Scientist: The binder covers a patch of short helices and loops on a cytochrome b5 heme-binding domain-containing protein from Sordariomycetes.

The target sequence is: MTARPSVTATDEPRSIDRFTPDSRVSPRAVHVFTHSSTMSNQYSVADVAKHKDESNGMWIIVDSGVYDITNFLDEHPGGPKILKRMAGKDSSKQFWKYHNEKVLEKYGDKLKVGTVKEQAKL

The starting design, a 68-residue minibinder, is: MKMTRKEIIEEMAKYVEKFIKRDEEELIGDLAWGVDFEMEENGIDDEELKEEIVEELRKIVEEKKAAQ

Folding the sequences together gives this model.
């Protein structure tokens, strides 16, 4: 009088594999606080390219300078469309074709947010 | 579909009215940039025509500044 029905196995292979993630933050030197009298923010071309619409901010490059034109769209006598087209891009060639240094002197300090850090000549 | 010479002038002339108090050299430079942009959008590659349009806008600017 022996029956051998199959035994129900209680396999739960979904055990959580223990992993000890540590903070990936290494100790670093205390940030040097400096008050420079000059603007020294540096942006890559890729950083500027992210600033191509109103929600991210609209920036252009003129030579080595980076300028936030988001609030200038309605003040541009050539219309807002050309500035929107140039947002996130280097507009140096077009800018100097139609303007001189007086335009940069007039608007530059107000609009400038930094400089481009990637001006390789290769 | 393409803008004509007249339509480009009319489009850019709206900005002359709006910005007539700006420095004249700055205004004309921005208007010229705008003309180049509009011609490019319409597939017009004609430097002589661009110069003619900009000159017409310059005359409009000069007339309106003289009337201030």

What does that patch offer?

Colleague: A target loop, H76 to G79, meets the binder's first two helices. Beside it, target I82, F95, Y98 and H99 form a largely hydrophobic surface, bordered by the positive K81, R85 and K97. Every residue we discuss from 74 upward is the target's, and lower numbers are the binder's. All structures and changes in binding here are computed predictions, with no measurement behind them.

Scientist: Each mutant is compared with the working design, the best so far. What does K18R do? That first-helix lysine only grazes target D74.

Colleague: The modelled interface is essentially unchanged. Arginine hydrogen-bonds to the D74 backbone, apparently to little benefit, and the starting sequence remains the working design.

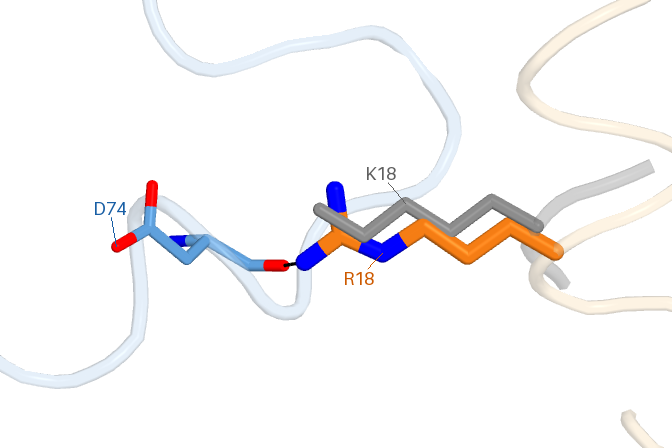
K18R beside target D74, with the old side chain gray, the new one orange and the target blue. These views use one predicted model apiece and draw its polar contacts as dashes; the discussion ignores those that don't recur across predictions.

Scientist: What about F19D with D36Y? F19, in the first helix, rests against target E75, H76 and P77. D36, in the second, touches Y98 and hydrogen-bonds to it.

Colleague: The modelled interface deteriorates, and neither replacement is kept. No reliable bound arrangement emerges, so the new contacts are unknown. An aspartate near the acidic E75 may be a poor substitute for a ring, though the bulky tyrosine could also be responsible.

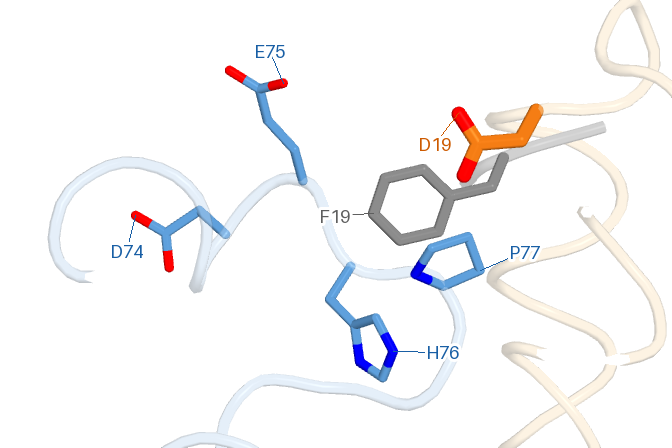
F19D with target D74, E75, H76 and P77.

Scientist: Suppose the same phenylalanine is changed by F19N, together with A32Y at a second-helix alanine lying against target Y98.

Colleague: With this pair the modelled interface deteriorates, and the binder cannot be placed with confidence. Asparagine offers little nonpolar surface, while tyrosine may crowd a space that suits alanine. Their effects cannot be separated.

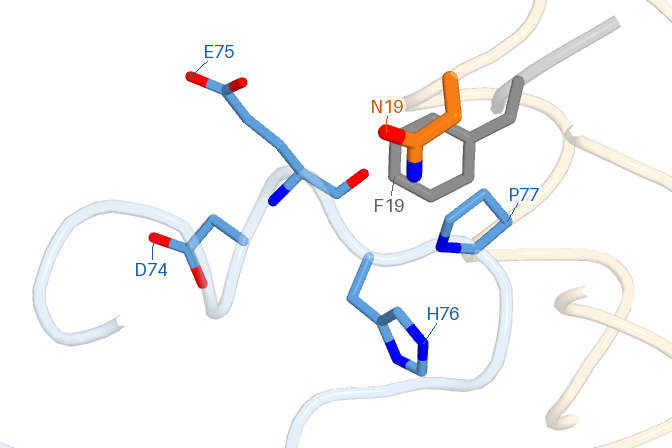
F19N beside the target stretch from D74 to P77.

Scientist: And F19M, L27I and G29S? Like F19, the second helix's L27 leans on target P77, while G29 just brushes Y98 and H99.

Colleague: The modelled interface deteriorates, leaving no dependable picture of the contacts. Methionine and isoleucine are both hydrophobic, so shape may matter around P77, or there may be little room for a side chain at 29.

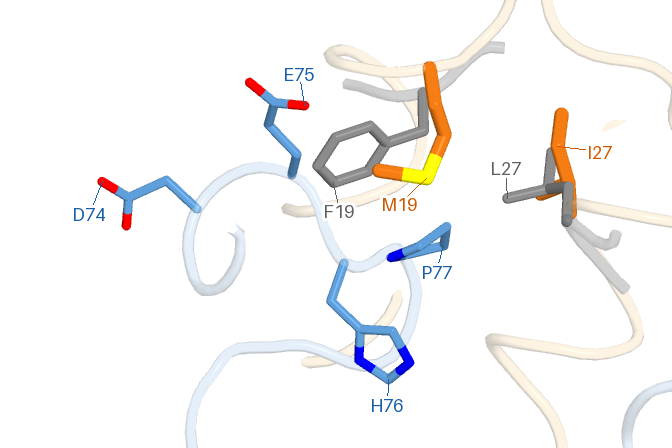
F19M and L27I with target D74, E75, H76 and P77.

Scientist: How does W33R fare? This second-helix tryptophan lies across target I82, Q94, F95, Y98 and H99.

Colleague: It makes the modelled interface deteriorate. Arginine holds on to only I82 and Y98, and a new salt bridge from binder D36 to K97 does not compensate. A slender, charged side chain probably cannot cover this surface as the broad indole ring does.

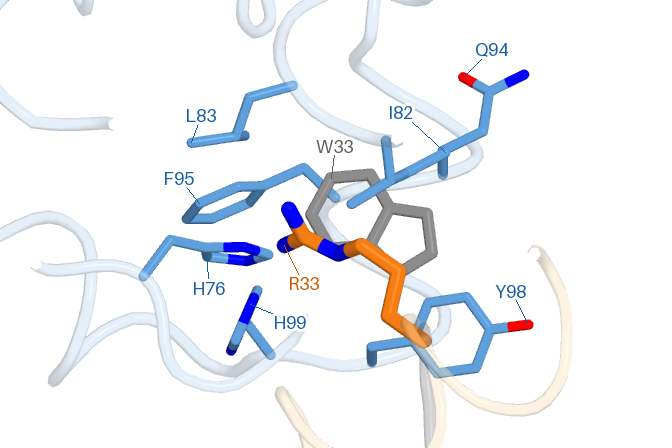
W33R among target residues including I82, Q94, F95, Y98 and H99.

Scientist: Take F19K with R22Y. F19 covers target E75 to P77. R22, in the adjoining binder loop, forms a salt bridge with E75 and hydrogen-bonds to its backbone and to Y107.

Colleague: Here the modelled interface deteriorates, so the working design is still the original. The binding geometry is too uncertain to read. Losing the ring at 19 is a plausible cause, but the tyrosine may contribute.

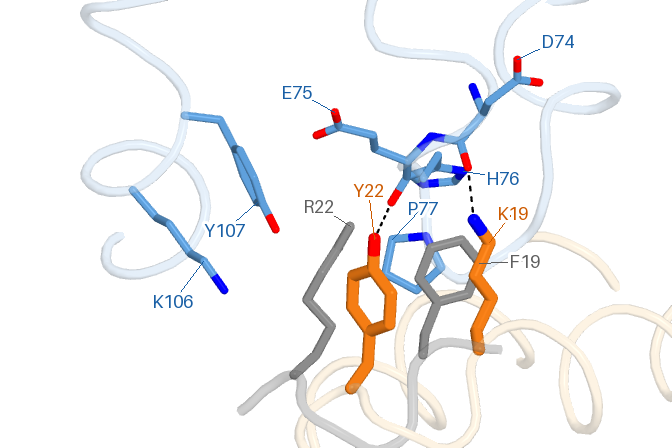
F19K and R22Y with target D74 to P77, K106 and Y107.

Scientist: What happens with R22M and D30S? R22 has those polar links to target E75 and Y107. D30, in the second helix, hydrogen-bonds to H76 and H99 and touches P77 and H99.

Colleague: The modelled interface improves, and this mutant becomes the working design. M22 settles against P77, and S30 against H76 and P77. The old polar bonds are gone, which suggests that they did not repay the cost of taking charged groups out of water near the proline. Neither replacement can be credited alone.

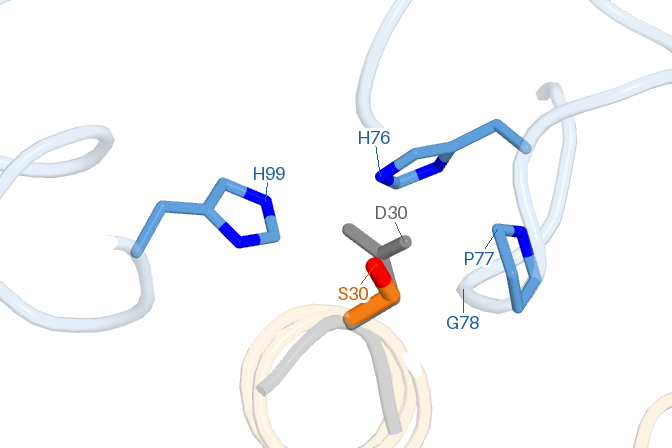
D30S with target H76, P77, G78 and H99.

Scientist: Y15F removes a hydroxyl from a first-helix ring that sits against target P77 and G79. Does that matter?

Colleague: The modelled interface holds steady, and Y15 stays. Phenylalanine keeps both contacts and adds P80, while binder S30 slips away from H76. The ring seems to matter more than its hydroxyl.

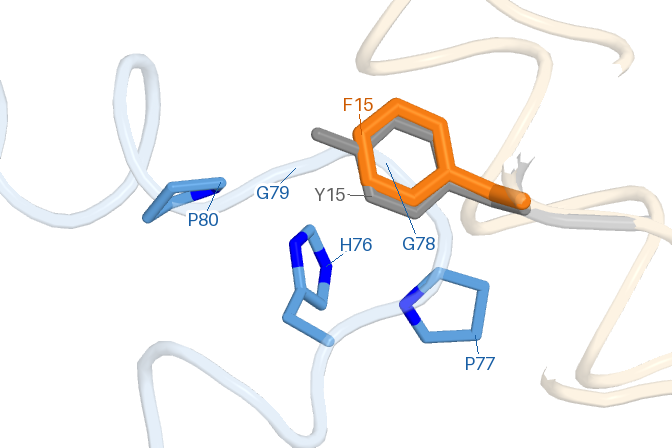
Y15F beside the target stretch from H76 to P80.

Scientist: What of W33V with F37D? W33 spans the target surface from I82 to H99, and F37, a helical turn along, touches K81, I82 and R85.

Colleague: The modelled interface deteriorates. Valine retains I82, Y98 and H99 but misses Q94 and F95. Aspartate touches I82 and pairs with R85, and binder E41 pairs with K81. Elsewhere, E26 loses its packing against Y107, and S30 against H76. The added salt bridges probably cannot make up for two large aromatic surfaces.

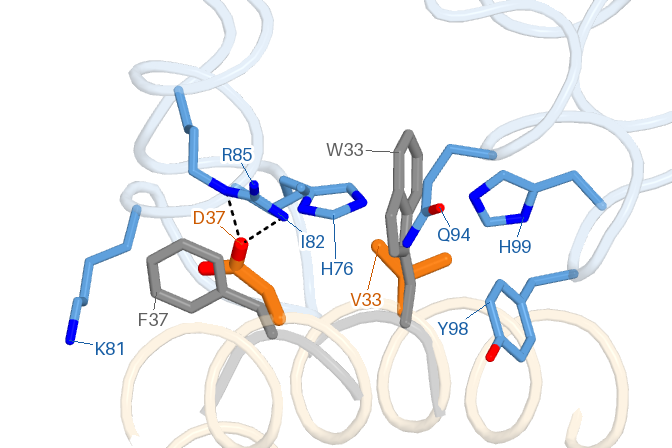
W33V and F37D with target residues including K81, I82, R85 and Y98.

Scientist: And K50R, where a third-helix lysine sits near the similarly charged target K97?

Colleague: That replacement makes the modelled interface deteriorate. Arginine leaves the like charges close together, and S30 loses contact with H76. Since Y15F loses that contact without harm, the contacts do not really explain this result.

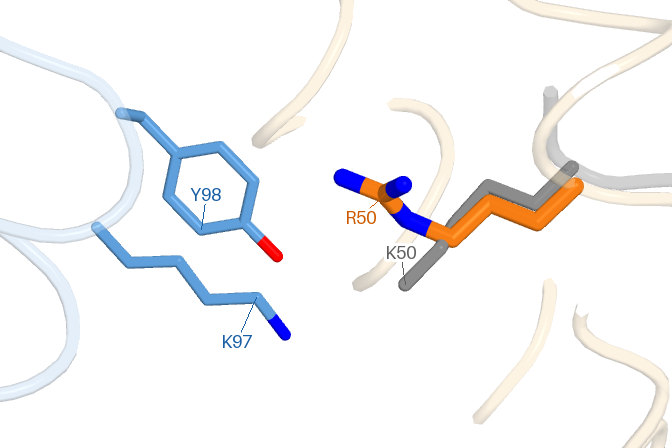
K50R near target K97 and Y98.

Scientist: Consider M12F, E25M and E40V. M12, in the first helix, touches target G78. In the second, E25 hydrogen-bonds to N100 and E40 forms a salt bridge with R85.

Colleague: There is no appreciable change in the modelled interface, and none is carried forward. F12 still meets G78, M25 hardly reaches N100, and V40 has no lasting contact. Those two polar links may be dispensable, unless gains and losses cancel.

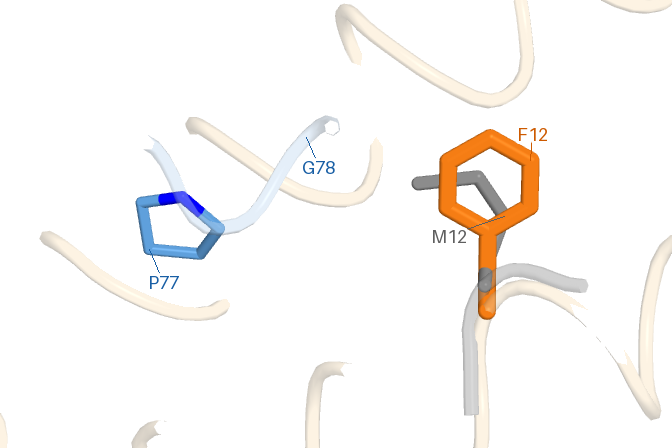
M12F with target P77 and G78.

Scientist: What does F19L do alone, where the ring lies over target E75, H76 and P77?

Colleague: The modelled interface deteriorates. Leucine keeps E75 and P77 but loses H76, and new contacts from binder Y15 to P80 and L31 to P77 do not rescue it. This isolates position 19 and suggests that hydrophobicity is not enough: a flat ring probably fits the loop better.

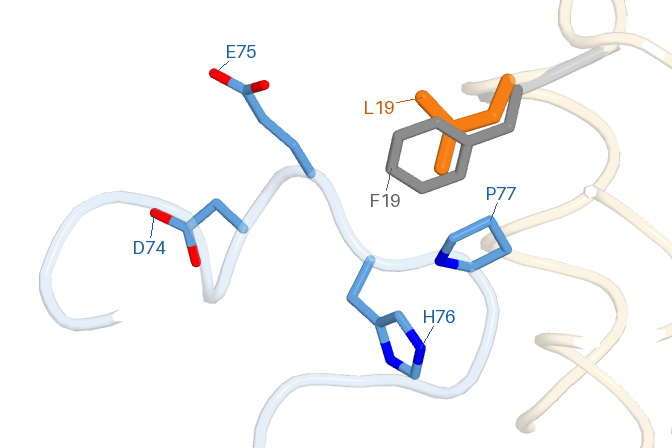
F19L against target D74, E75, H76 and P77.

Scientist: How about M1S, at the binder's amino terminus, where methionine makes no persistent target contact?

Colleague: The modelled interface improves, so S1 joins the working design. Serine makes no persistent contact either, and S30 loses its touch on H76. Nothing in these contacts accounts for the gain.

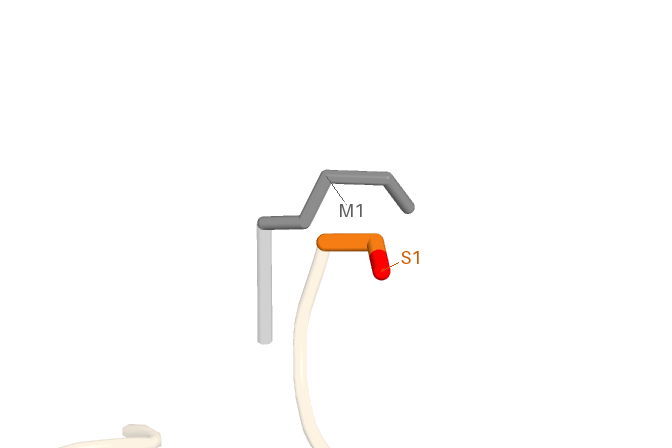
M1S, with no target residue near enough to be drawn.

Scientist: L31V shortens a second-helix leucine that only skims target P77 and G78. What follows?

Colleague: The modelled interface stays about level, and L31 is retained. Valine skims the same residues, while binder E26 gains packing against V103. So marginal a contact may be insensitive to the difference.

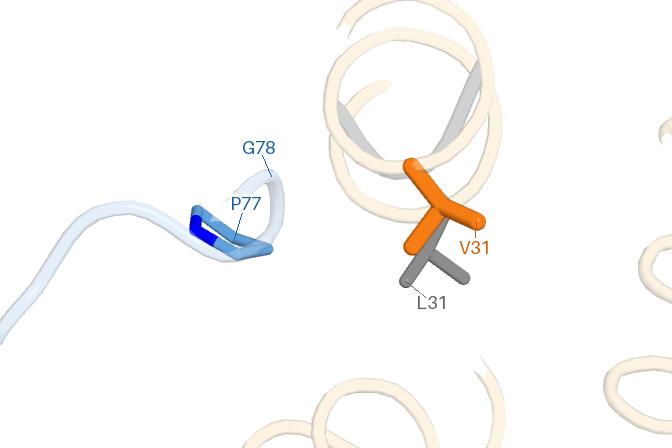
L31V near target P77 and G78.

Scientist: What about K18R, D36E and I44L together? In the working design, K18 hydrogen-bonds to the backbone of target D74, D36 touches and hydrogen-bonds to Y98, and I44, in a loop, has no stable target partner.

Colleague: Together they improve the modelled interface, and all three enter the working design. E36 keeps the Y98 interactions and adds a hydrogen bond to Q94 and a salt bridge with K97. R18 keeps the backbone bond, L44 still lacks a partner, and S30 regains H76. Glutamate's longer reach is a likely explanation, especially as K18R alone makes little difference in the starting design, but no mutant isolates it.

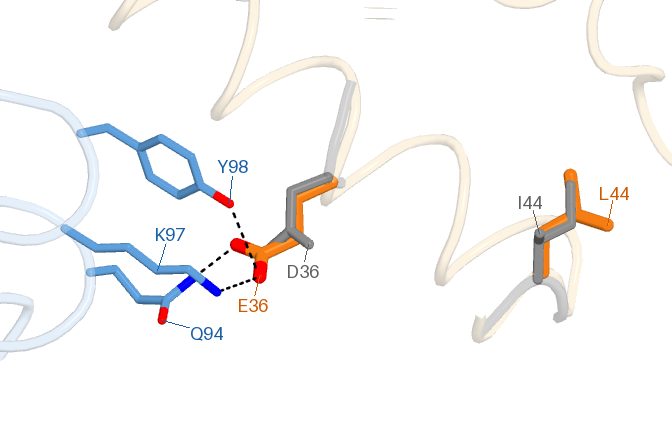
D36E and I44L with target Q94, K97 and Y98.

Scientist: And E56L, at a third-helix glutamate with no regular contact with the target?

Colleague: The modelled interface deteriorates. Leucine does not engage the target either, yet binder M12 loses G78 and E36 loses its bond to Q94. The effect may be indirect, and the contacts do not show how it arises.

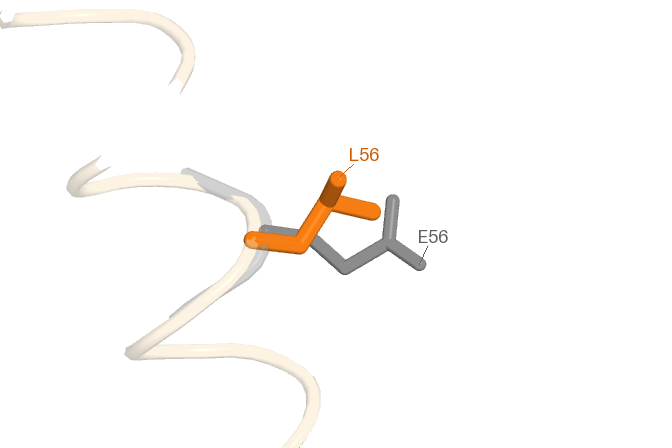
E56L, with no target residue within drawing distance.

Scientist: How do L27A, G29F and A32L fare? L27 rests on target P77, G29 lightly touches Y98 and H99, and A32 sits against Y98.

Colleague: The modelled interface deteriorates sharply, with no trustworthy placement of the binder. Alanine may leave a gap at P77, while phenylalanine and leucine may wedge the second helix away from Y98 and H99. Any of the three could dominate.

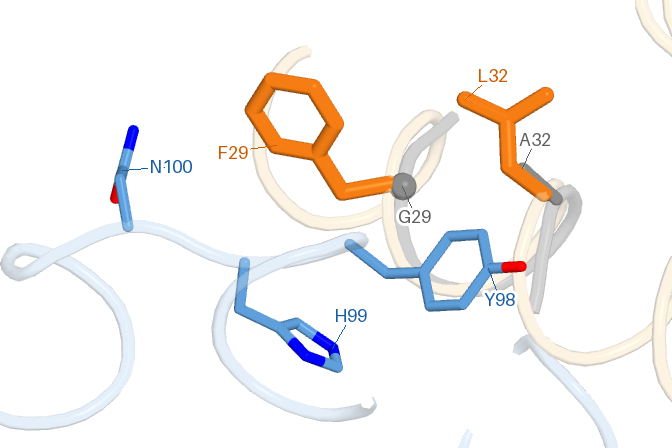
G29F and A32L with target Y98, H99 and N100.

Scientist: What about E36D, F37L and E41M, all in the second helix? E36 engages target Q94, K97 and Y98, F37 lies against K81, I82 and R85, and E41 now forms a salt bridge with R85.

Colleague: With these, the modelled interface deteriorates. D36 reaches only Y98, L37 keeps K81 and I82 but loses R85, and M41 trades the salt bridge for contact with K81. A looser hold on Q94, K97 and R85 is a likely cause, though each replacement's share is unknown.

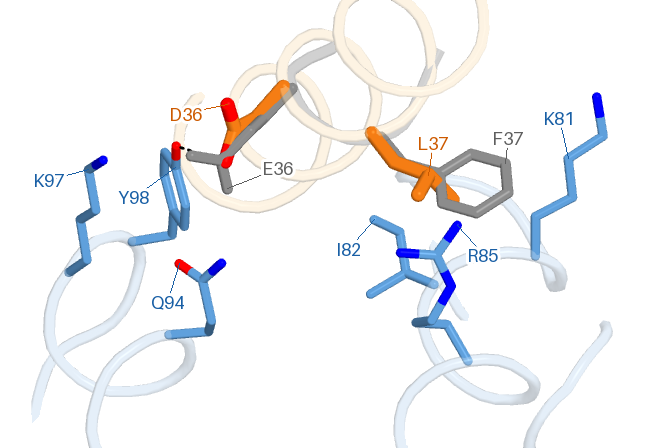
E36D and F37L with target K81, I82, R85, Q94, K97 and Y98.

Scientist: Which design comes out best overall?

Colleague: The one carrying M1S, K18R, R22M, D30S, D36E and I44L. Its modelled interface improves greatly on the start and is predicted with confidence.

Its sequence is: SKMTRKEIIEEMAKYVERFIKMDEEELIGSLAWGVEFEMEENGLDDEELKEEIVEELRKIVEEKKAAQ

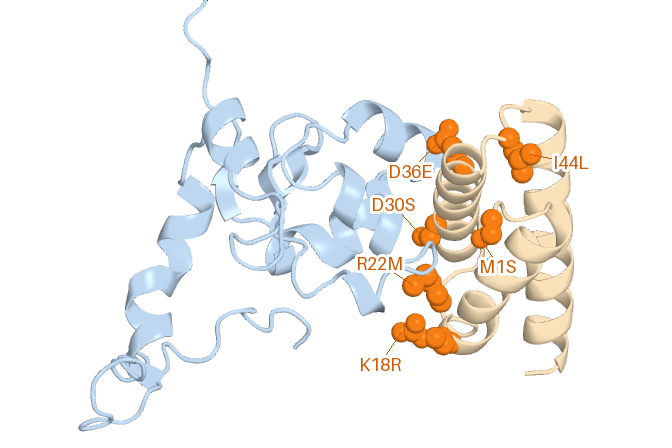
The whole final complex, with the target pale blue, the binder pale orange and side chains that differ from the start as orange spheres.

Scientist: So what does this target want from a binder?

Colleague: The predictions favor two aromatic anchors: phenylalanine at binder position 19 over target E75 to P77, and tryptophan at 33 across I82, F95, Y98 and H99. Single replacements support both. Around P77 they favor uncharged packing, with tyrosine or phenylalanine at 15, the pair M22 and S30, and probably leucine at 27.

On evidence from combined replacements, they also favor glutamate at 36 reaching Q94 and K97, phenylalanine at 37 against K81, I82 and R85, and perhaps glutamate at 41. Serine at 1 is favored for no evident reason.

They argue against shrinking or charging the anchors, probably against bulk at 29 and 32, and against arginine at 50 or leucine at 56. Salt bridges appear most useful when they add to the aromatic packing, so avoid giving up a well-fitted ring to make one.